Antibody Fv design against a DUF6883 domain-containing protein

The target is a DUF6883 domain-containing protein from Desulfobacterales: MTLGDIVDEIFIDPRKLTHYALNLNSLHGKHKAIVFQKVFNYNQNNHNHLLKQLQNKALKSETFFHSKDKYGSRYTVDIDIEGINKQKGTVRTGWIITKNSNQARLATIYVLKEKK

The starting Fv, numbered sequentially along each chain: VH: QVQLTESGPGLVAPSQSLSITCTVSGFSLDMVSVHWVRQPPGKGLEWLVVIYVSDGKKYNSALKSRLSISKDNSKSQVFLKMNSLQTDDTAMYYCARLRGFDYWGQGTTLTVSS VL: DIELTQSPATLSVTPGDSVSLSCRASQSVSDYLHWYQQKSHESPRLLIKYASTLESGIPSRFSGSGSGTDFTLSINSVETEDFGMYFCQQSYTTPWTFGGGTKLEIK

Here is the predicted structure of the unmutated complex.
């Protein structure tokens, strides 16, 4: 089951990348930004290369149910990502789908380190 | 086993409305999307509408004014309504699931004839 | 709407031949292209999803390739059960659209 089996389209606010996950000066995002820089060489200045891959791959990536409440449902999608210098790795993404919506909105994103 | 089964009126006069039901088994409508697709006799396939897990809907824009879709998860049923039928709405009507349509019903024939 | 043009319209072959069926989109559909087989008086059957992923239970003699606008379904060593209609379908931009089909028939 893929995210595209659940929704028609996705929405990614670029500020999830530029203001949080790739921002070394973000109080809540700096740990994610350090890992993105180390693993993939992604930063605020080249975030579009990551954004394009997420937009292109998310709908066809395998999707796992996370939780549901009265406002909607949440799903986890692990996406294979290539870094600036061809580094390969997995990025874990979290998506929110509100009731009556055909769109999934990116809620969380971070580099998935090697399996335990 | 995954199964979809369409049921409908068979024959309808022009200007009337179509109501058809897709009954599903082997999966939950809480987990996957369901689509309606039609095929006129001897012709190609036309996608009509989808209903998603969230109850989000997307209609073929050419038919949107005449179509509505709903579902009842507790009955495992998806409902299609089409208004203002014309003779060129004569076709086999299928329900199918997911984005790559991995399972299809056997179809139900609609004939629109005066 | 995205138009899918399939060629050839009819393909006559002998069992054992290898064939390729073409699907061309009027604008890019990325990898969101699926292939179906439809035999007389039957529902369509999914063969290939997302351009190149073989659906579970489909024989390995079927394969798909391409991305963007140009896609190919290949059948290596056609068998007698393979004769019928073949459709491509895009799921990139609504409305989802189907190609006009290629009829694979016995020579």

All structures and effects on binding described here are computational predictions, not measurements.

Step 1. Heavy-chain V32A with light-chain S52D/W96R increases predicted affinity and becomes the current lead. In light-chain CDR-L3, Trp96 only grazes target Asp8, whereas the positively charged Arg96 forms a salt bridge with it. Heavy-chain Ala32 brushes target Asp5, and light-chain position 52 makes no stable contact either way. Heavy-chain Ser33 and Tyr52 also gain hydrogen bonds to target Asp5 and Asp8, respectively. The salt bridge is the likeliest contributor, though this step does not isolate it.

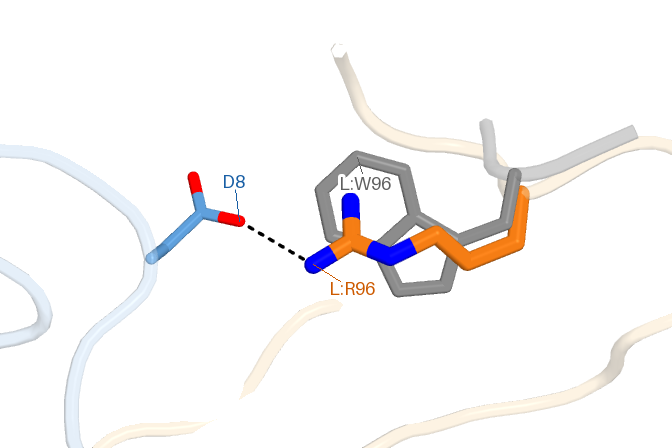
Light-chain W96R beside target Asp8, with the old side chain in gray, the new one in orange and target residues in blue. The close-ups each come from a single predicted structure, whose polar contacts are dashed; the discussion ignores those that don't recur across predictions.

Step 2. Heavy-chain K58N/L98S is favored by the calculation and is carried forward. In CDR-H2, Asn58 trades the lysine's salt bridge with target Asp8 for a hydrogen bond to target Asn102, while heavy-chain Arg99 gains a salt bridge to Asp8. In CDR-H3, Ser98 rests against target Asp5 as the leucine did. A small polar residue may suit that acidic neighbor better, but either mutation could account for the gain.

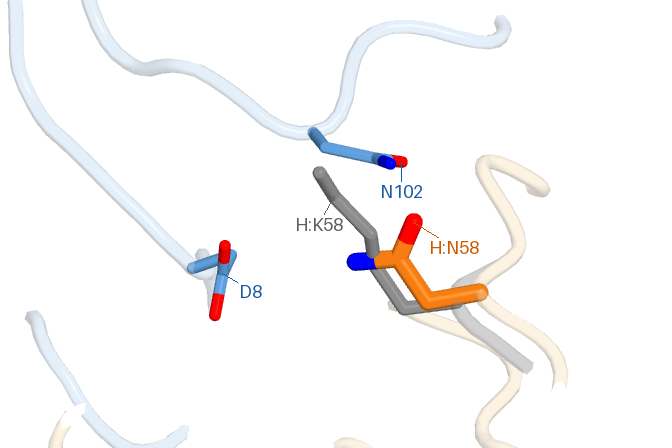
Heavy-chain K58N with target Asp8 and Asn102.

Step 3. Heavy-chain A32V, a reversion in CDR-H1, is predicted to be neutral, so the current lead stands. Valine packs against target Met1, but heavy-chain Met31 loses its contact with that residue and heavy-chain Ser98 loses target Asp5. The exchange appears even, suggesting that Ala32 contributed little in step 1.

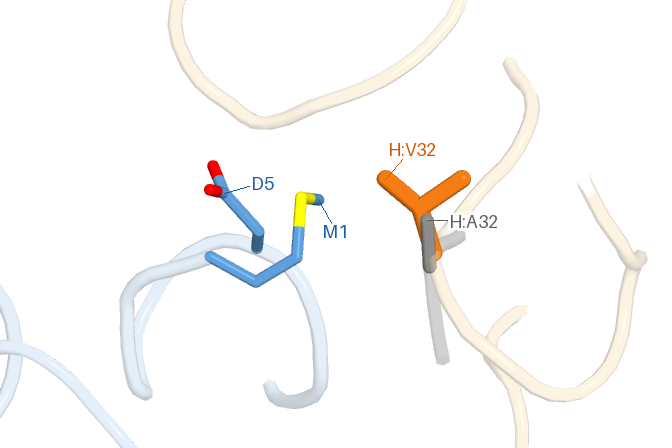
Heavy-chain A32V with target Met1 and Asp5.

Step 4. With heavy-chain Y52H, predicted binding is essentially unchanged, and tyrosine stays. Histidine covers the same target residues, Val7, Asp8 and Asn102, and adds Ile6, but lacks the tyrosine's hydrogen bond to Asp8. The heavy-chain Asn58 hydrogen bond and Arg99 salt bridge also disappear. A ring lying against these target loops may matter more than that particular bond to Asp8.

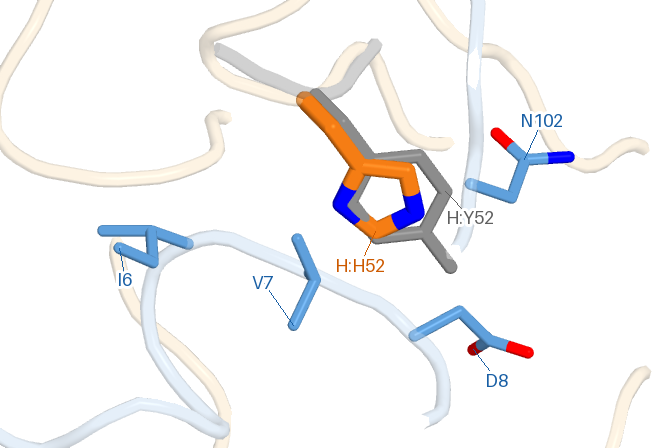
Heavy-chain Y52H with target Ile6, Val7, Asp8 and Asn102.

Step 5. Heavy-chain V53F/S54Y with light-chain Y32F sharply reduces predicted binding and is dropped. Heavy-chain Val53 packs on target Ile6, which the larger Phe53 only skims. Tyr54 keeps the serine's hydrogen bonds to the target backbone and adds packing on target Val7, Ile97, Ser101 and Asn102, while light-chain Phe32 adds target Lys60. However, heavy-chain Ser33 and Ser98 each lose a contact with target Asp5, and Arg99 loses its salt bridge. Two bulky rings in CDR-H2 may shift the fit, though no single mutation can be blamed.

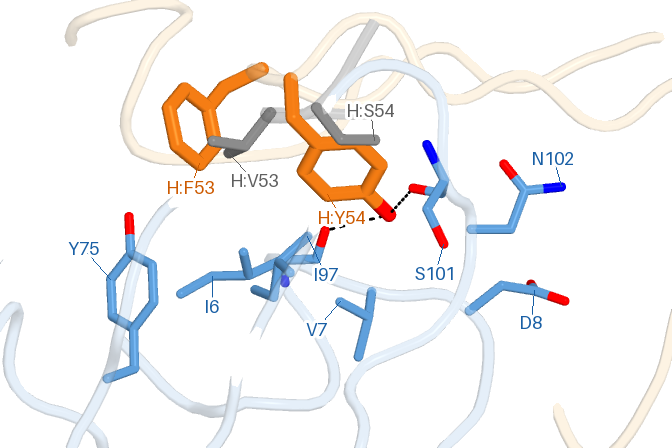
Heavy-chain V53F/S54Y with target Ile6, Val7, Asp8, Tyr75, Ile97, Ser101 and Asn102.

Step 6. Light-chain Y50V is predicted to be deleterious and is not kept. Tyr50 in CDR-L2 packs against target Lys60, whereas valine makes no lasting contact. An aromatic face suits the long aliphatic stem of a lysine, and valine is probably too short to replace it. Heavy-chain Asn58 and Arg99 also lose their hydrogen bond and salt bridge, respectively.

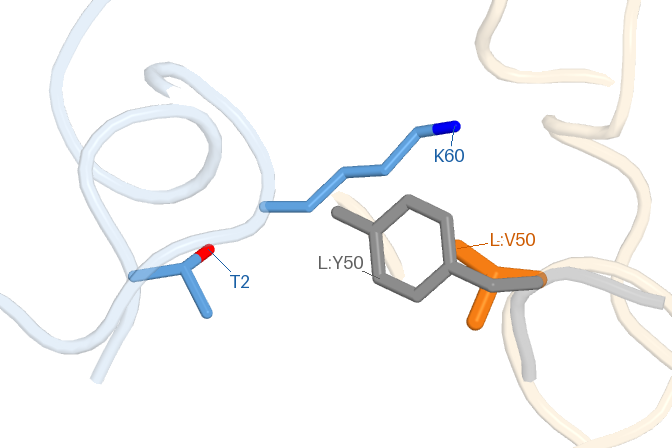
Light-chain Y50V with target Thr2 and Lys60.

Step 7. The heavy-chain G56A variant is predicted to bind more tightly and becomes the current lead. Glycine in CDR-H2 lies only loosely against the target's Asn100–Asn102 loop; alanine packs on Asn100 and Ser101. Heavy-chain Asp30, Met31 and Ser54 gain packing on target Phe65, Tyr75 and Lys99, respectively. The added methyl group seems to seat the heavy chain better, despite the loss of two hydrogen bonds to target Asn102.

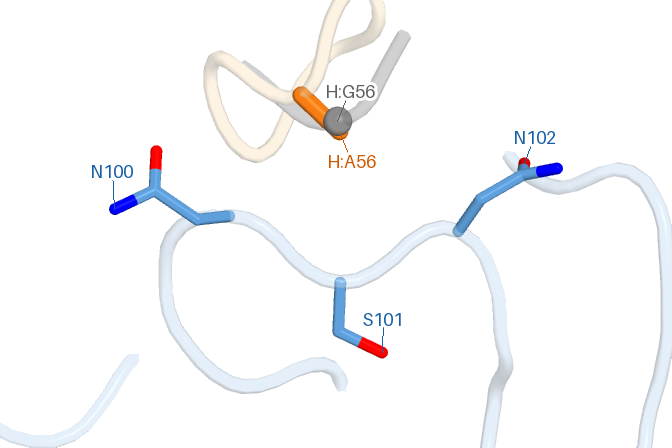
Heavy-chain G56A with target Asn100, Ser101 and Asn102.

Step 8. Heavy-chain A32V with light-chain Y32F lowers predicted affinity, and neither is retained. Heavy-chain Val32 again packs on target Met1, and light-chain Phe32 packs on target Leu59 and Lys60. Against this, heavy-chain Asp30 and Met31 lose their packing on the target's Phe65/Tyr75 patch, a plausible cost. A32V was neutral in step 3, but on an earlier lead, so Y32F cannot be singled out.

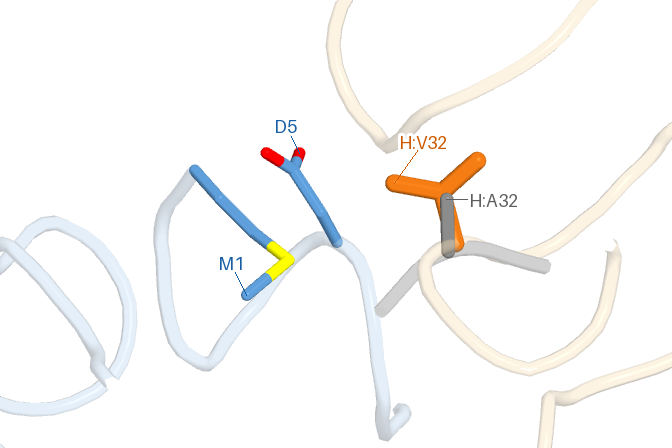
Heavy-chain A32V with target Met1 and Asp5.

Step 9. Heavy-chain D30N/S33V/Y52F leaves predicted binding about the same, and the current lead is unchanged. Asn30 keeps its contacts with target Phe65 and Tyr75 but gives up the salt bridge to target Lys68. Phe52 loses the hydrogen bond to target Asp8 while still packing there, echoing step 4. Val33 preserves the backbone hydrogen bond to target Asp5 and adds packing on target Ile6. Gains and losses may cancel, or each may be small.

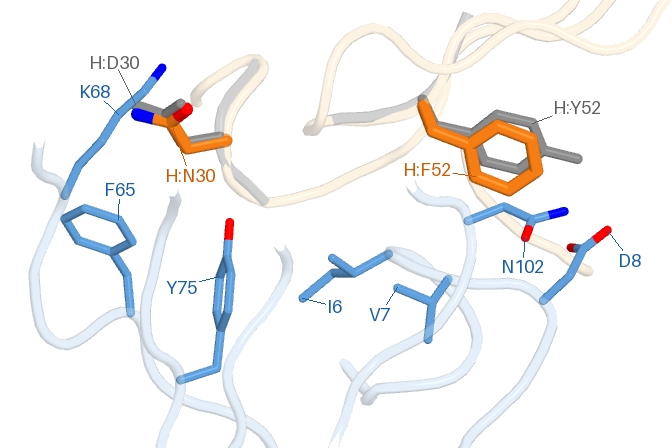
Heavy-chain D30N/Y52F with target Ile6, Val7, Asp8, Phe65, Lys68, Tyr75 and Asn102.

Step 10. Heavy-chain S98R is strongly disfavored by the calculation, so serine remains. Arg98 forms a salt bridge with target Asp5 and packs on target Met1, which looks attractive in isolation. Yet heavy-chain Arg97 loses Met1, Asp30 loses target Phe65, and Met31 loses target Tyr75. A long, charged side chain between heavy-chain Arg97 and Arg99 may disturb more than its salt bridge repays.

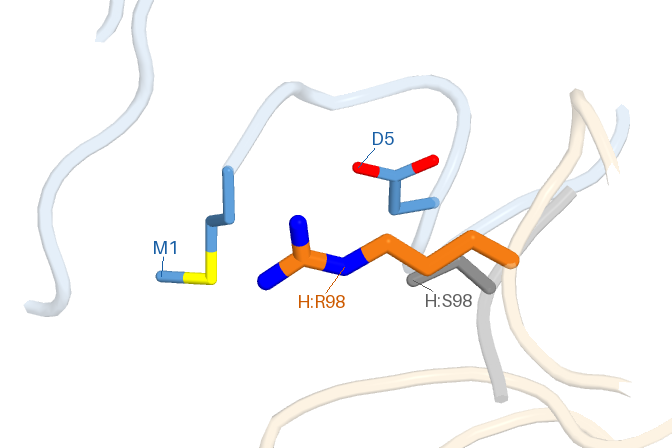
Heavy-chain S98R with target Met1 and Asp5.

Step 11. Predicted binding improves with heavy-chain S33I and light-chain T94G, and both join the current lead. Ile33 in CDR-H1 keeps the backbone hydrogen bond to target Asp5 and packs against both Asp5 and Ile6 in the target's short helix. Light-chain Gly94 gives up only a marginal contact with target Asp8. The added hydrophobic packing is the more evident explanation, although the mutations are not tested separately.

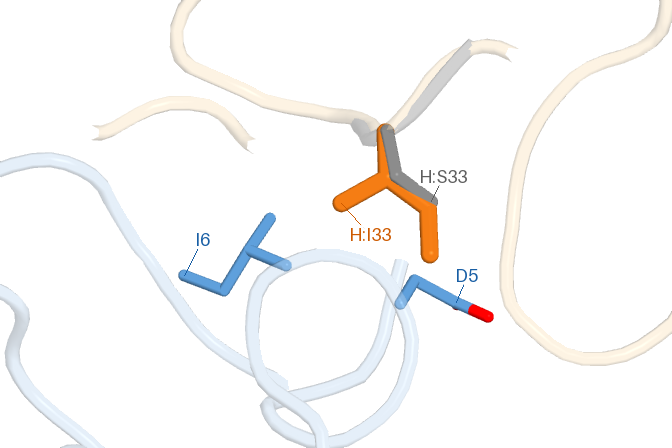
Heavy-chain S33I with target Asp5 and Ile6.

Step 12. Predicted affinity decreases with heavy-chain R99N, which is set aside. Arg99 in CDR-H3 hydrogen-bonds to the backbone of target Gly4, Val7 and Asp8, packs on Gly4 and Asp8, and uses its own backbone to bond to target Asp5. Asparagine still bonds to Gly4, Val7 and Asp8 but loses the packing and the Asp5 bond. Heavy-chain Asp102 also comes close to the like-charged target Asp5. The shorter amide seems only a partial substitute for the guanidinium group.

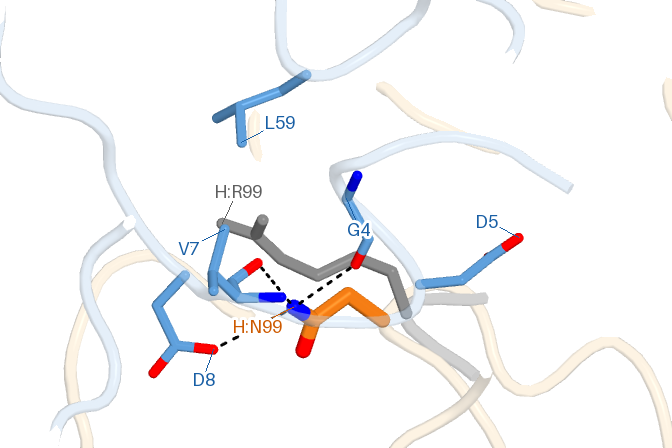
Heavy-chain R99N with target Gly4, Asp5, Val7, Asp8 and Leu59.

Step 13. The heavy-chain Y52M/R99K variant is predicted to bind much more weakly and is discarded. Lys99 forms a salt bridge with target Asp8 but makes none of the arginine's hydrogen bonds to the target backbone. Met52 still packs on target Asp8 and Asn102, without a ring or a hydrogen bond, and heavy-chain Asp30 loses target Phe65 and Lys68. Positive charge alone appears insufficient at position 99, though Met52 may share the blame.

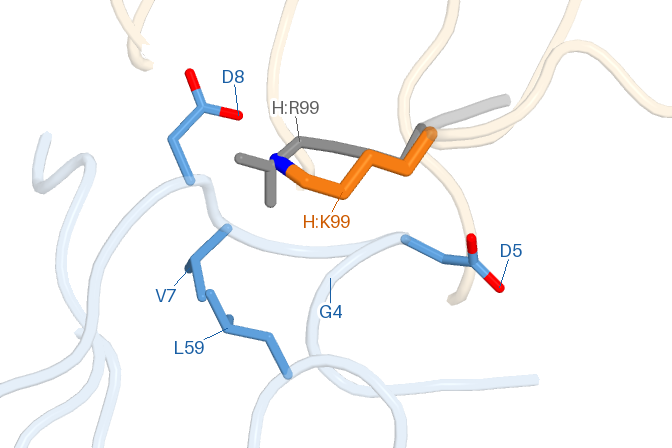
Heavy-chain R99K with target Gly4, Asp5, Val7, Asp8 and Leu59.

Step 14. Heavy-chain M31N/R99L causes a large drop in predicted affinity, and the current lead stands. Asn31 keeps target Met1 but loses the methionine's packing on target Phe65 and Tyr75. Leu99 packs on target Gly4 and Asp5 and keeps its backbone bond to Asp5, but its side chain cannot donate hydrogen bonds. Both changes are plausibly costly, and their shares cannot be separated.

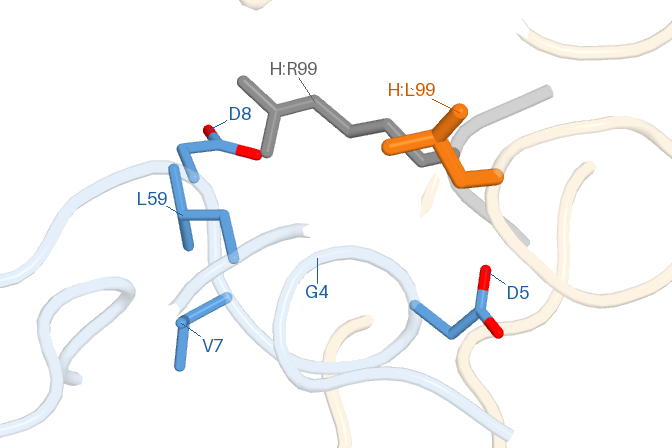
Heavy-chain R99L with target Gly4, Asp5, Val7, Asp8 and Leu59.

Step 15. Light-chain R96Y reduces predicted binding, so arginine is kept. Tyrosine replaces the salt bridge to target Asp8 with an uncharged hydrogen bond, and no other contact changes. This suggests that the charge itself matters here and supports the reading of step 1.

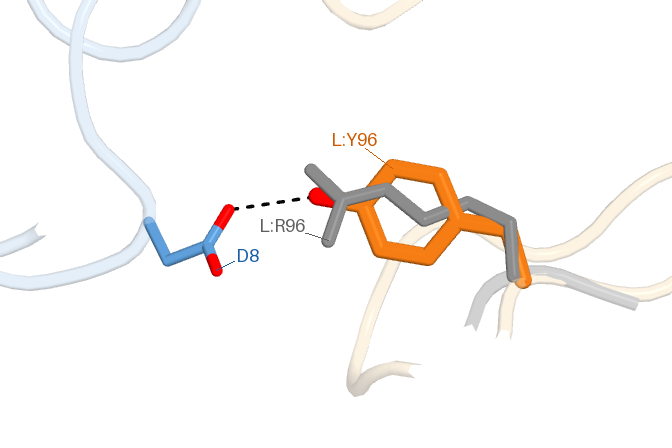
Light-chain R96Y with target Asp8.

The best design is the one from step 11, with heavy-chain V32A/S33I/G56A/K58N/L98S and light-chain S52D/T94G/W96R. It is predicted to bind much more tightly than the starting Fv, and its interface is modelled with confidence.

Its sequence is: VH: QVQLTESGPGLVAPSQSLSITCTVSGFSLDMAIVHWVRQPPGKGLEWLVVIYVSDAKNYNSALKSRLSISKDNSKSQVFLKMNSLQTDDTAMYYCARSRGFDYWGQGTTLTVSS VL: DIELTQSPATLSVTPGDSVSLSCRASQSVSDYLHWYQQKSHESPRLLIKYADTLESGIPSRFSGSGSGTDFTLSINSVETEDFGMYFCQQSYTGPRTFGGGTKLEIK

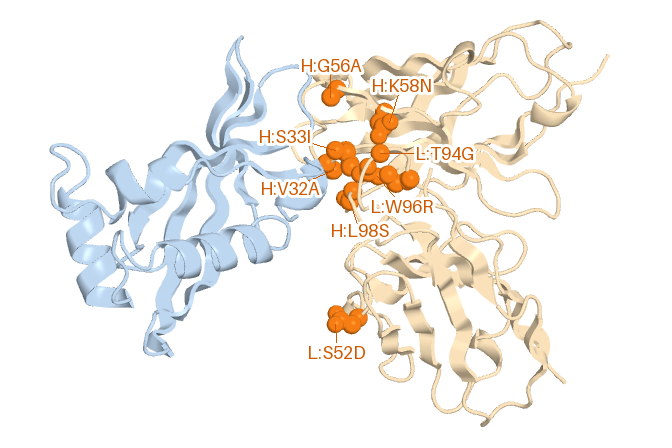
The final complex, with the target in pale blue, the binder in pale orange and side chains that differ from the start as orange spheres.

The predictions favor a binder centered on target Gly4 to Asp8. They call for arginine at heavy-chain 99 to hydrogen-bond to that backbone, and a positive charge at light-chain 96 to pair with Asp8. Hydrophobic residues at heavy-chain 33 and 53, here isoleucine and valine, cover target Ile6. Heavy-chain 52 tolerates different aromatic rings, while alanine at heavy-chain 56 fits the target's Asn100–Ser101 loop better than glycine. At the edges, the favored design keeps heavy-chain Asp30 and Met31 against the target's Phe65/Tyr75 patch, and light-chain Tyr50 and Asp31 against target Lys60.

The calculations argue against replacing either key arginine, shortening light-chain Tyr50 or putting arginine at heavy-chain 98, where serine serves. Paired bulky rings at heavy-chain 53 and 54 are also suspect, as is light-chain Y32F, although these appear only in combination. A new contact, even a salt bridge, is not enough to raise predicted affinity when neighboring packing is lost.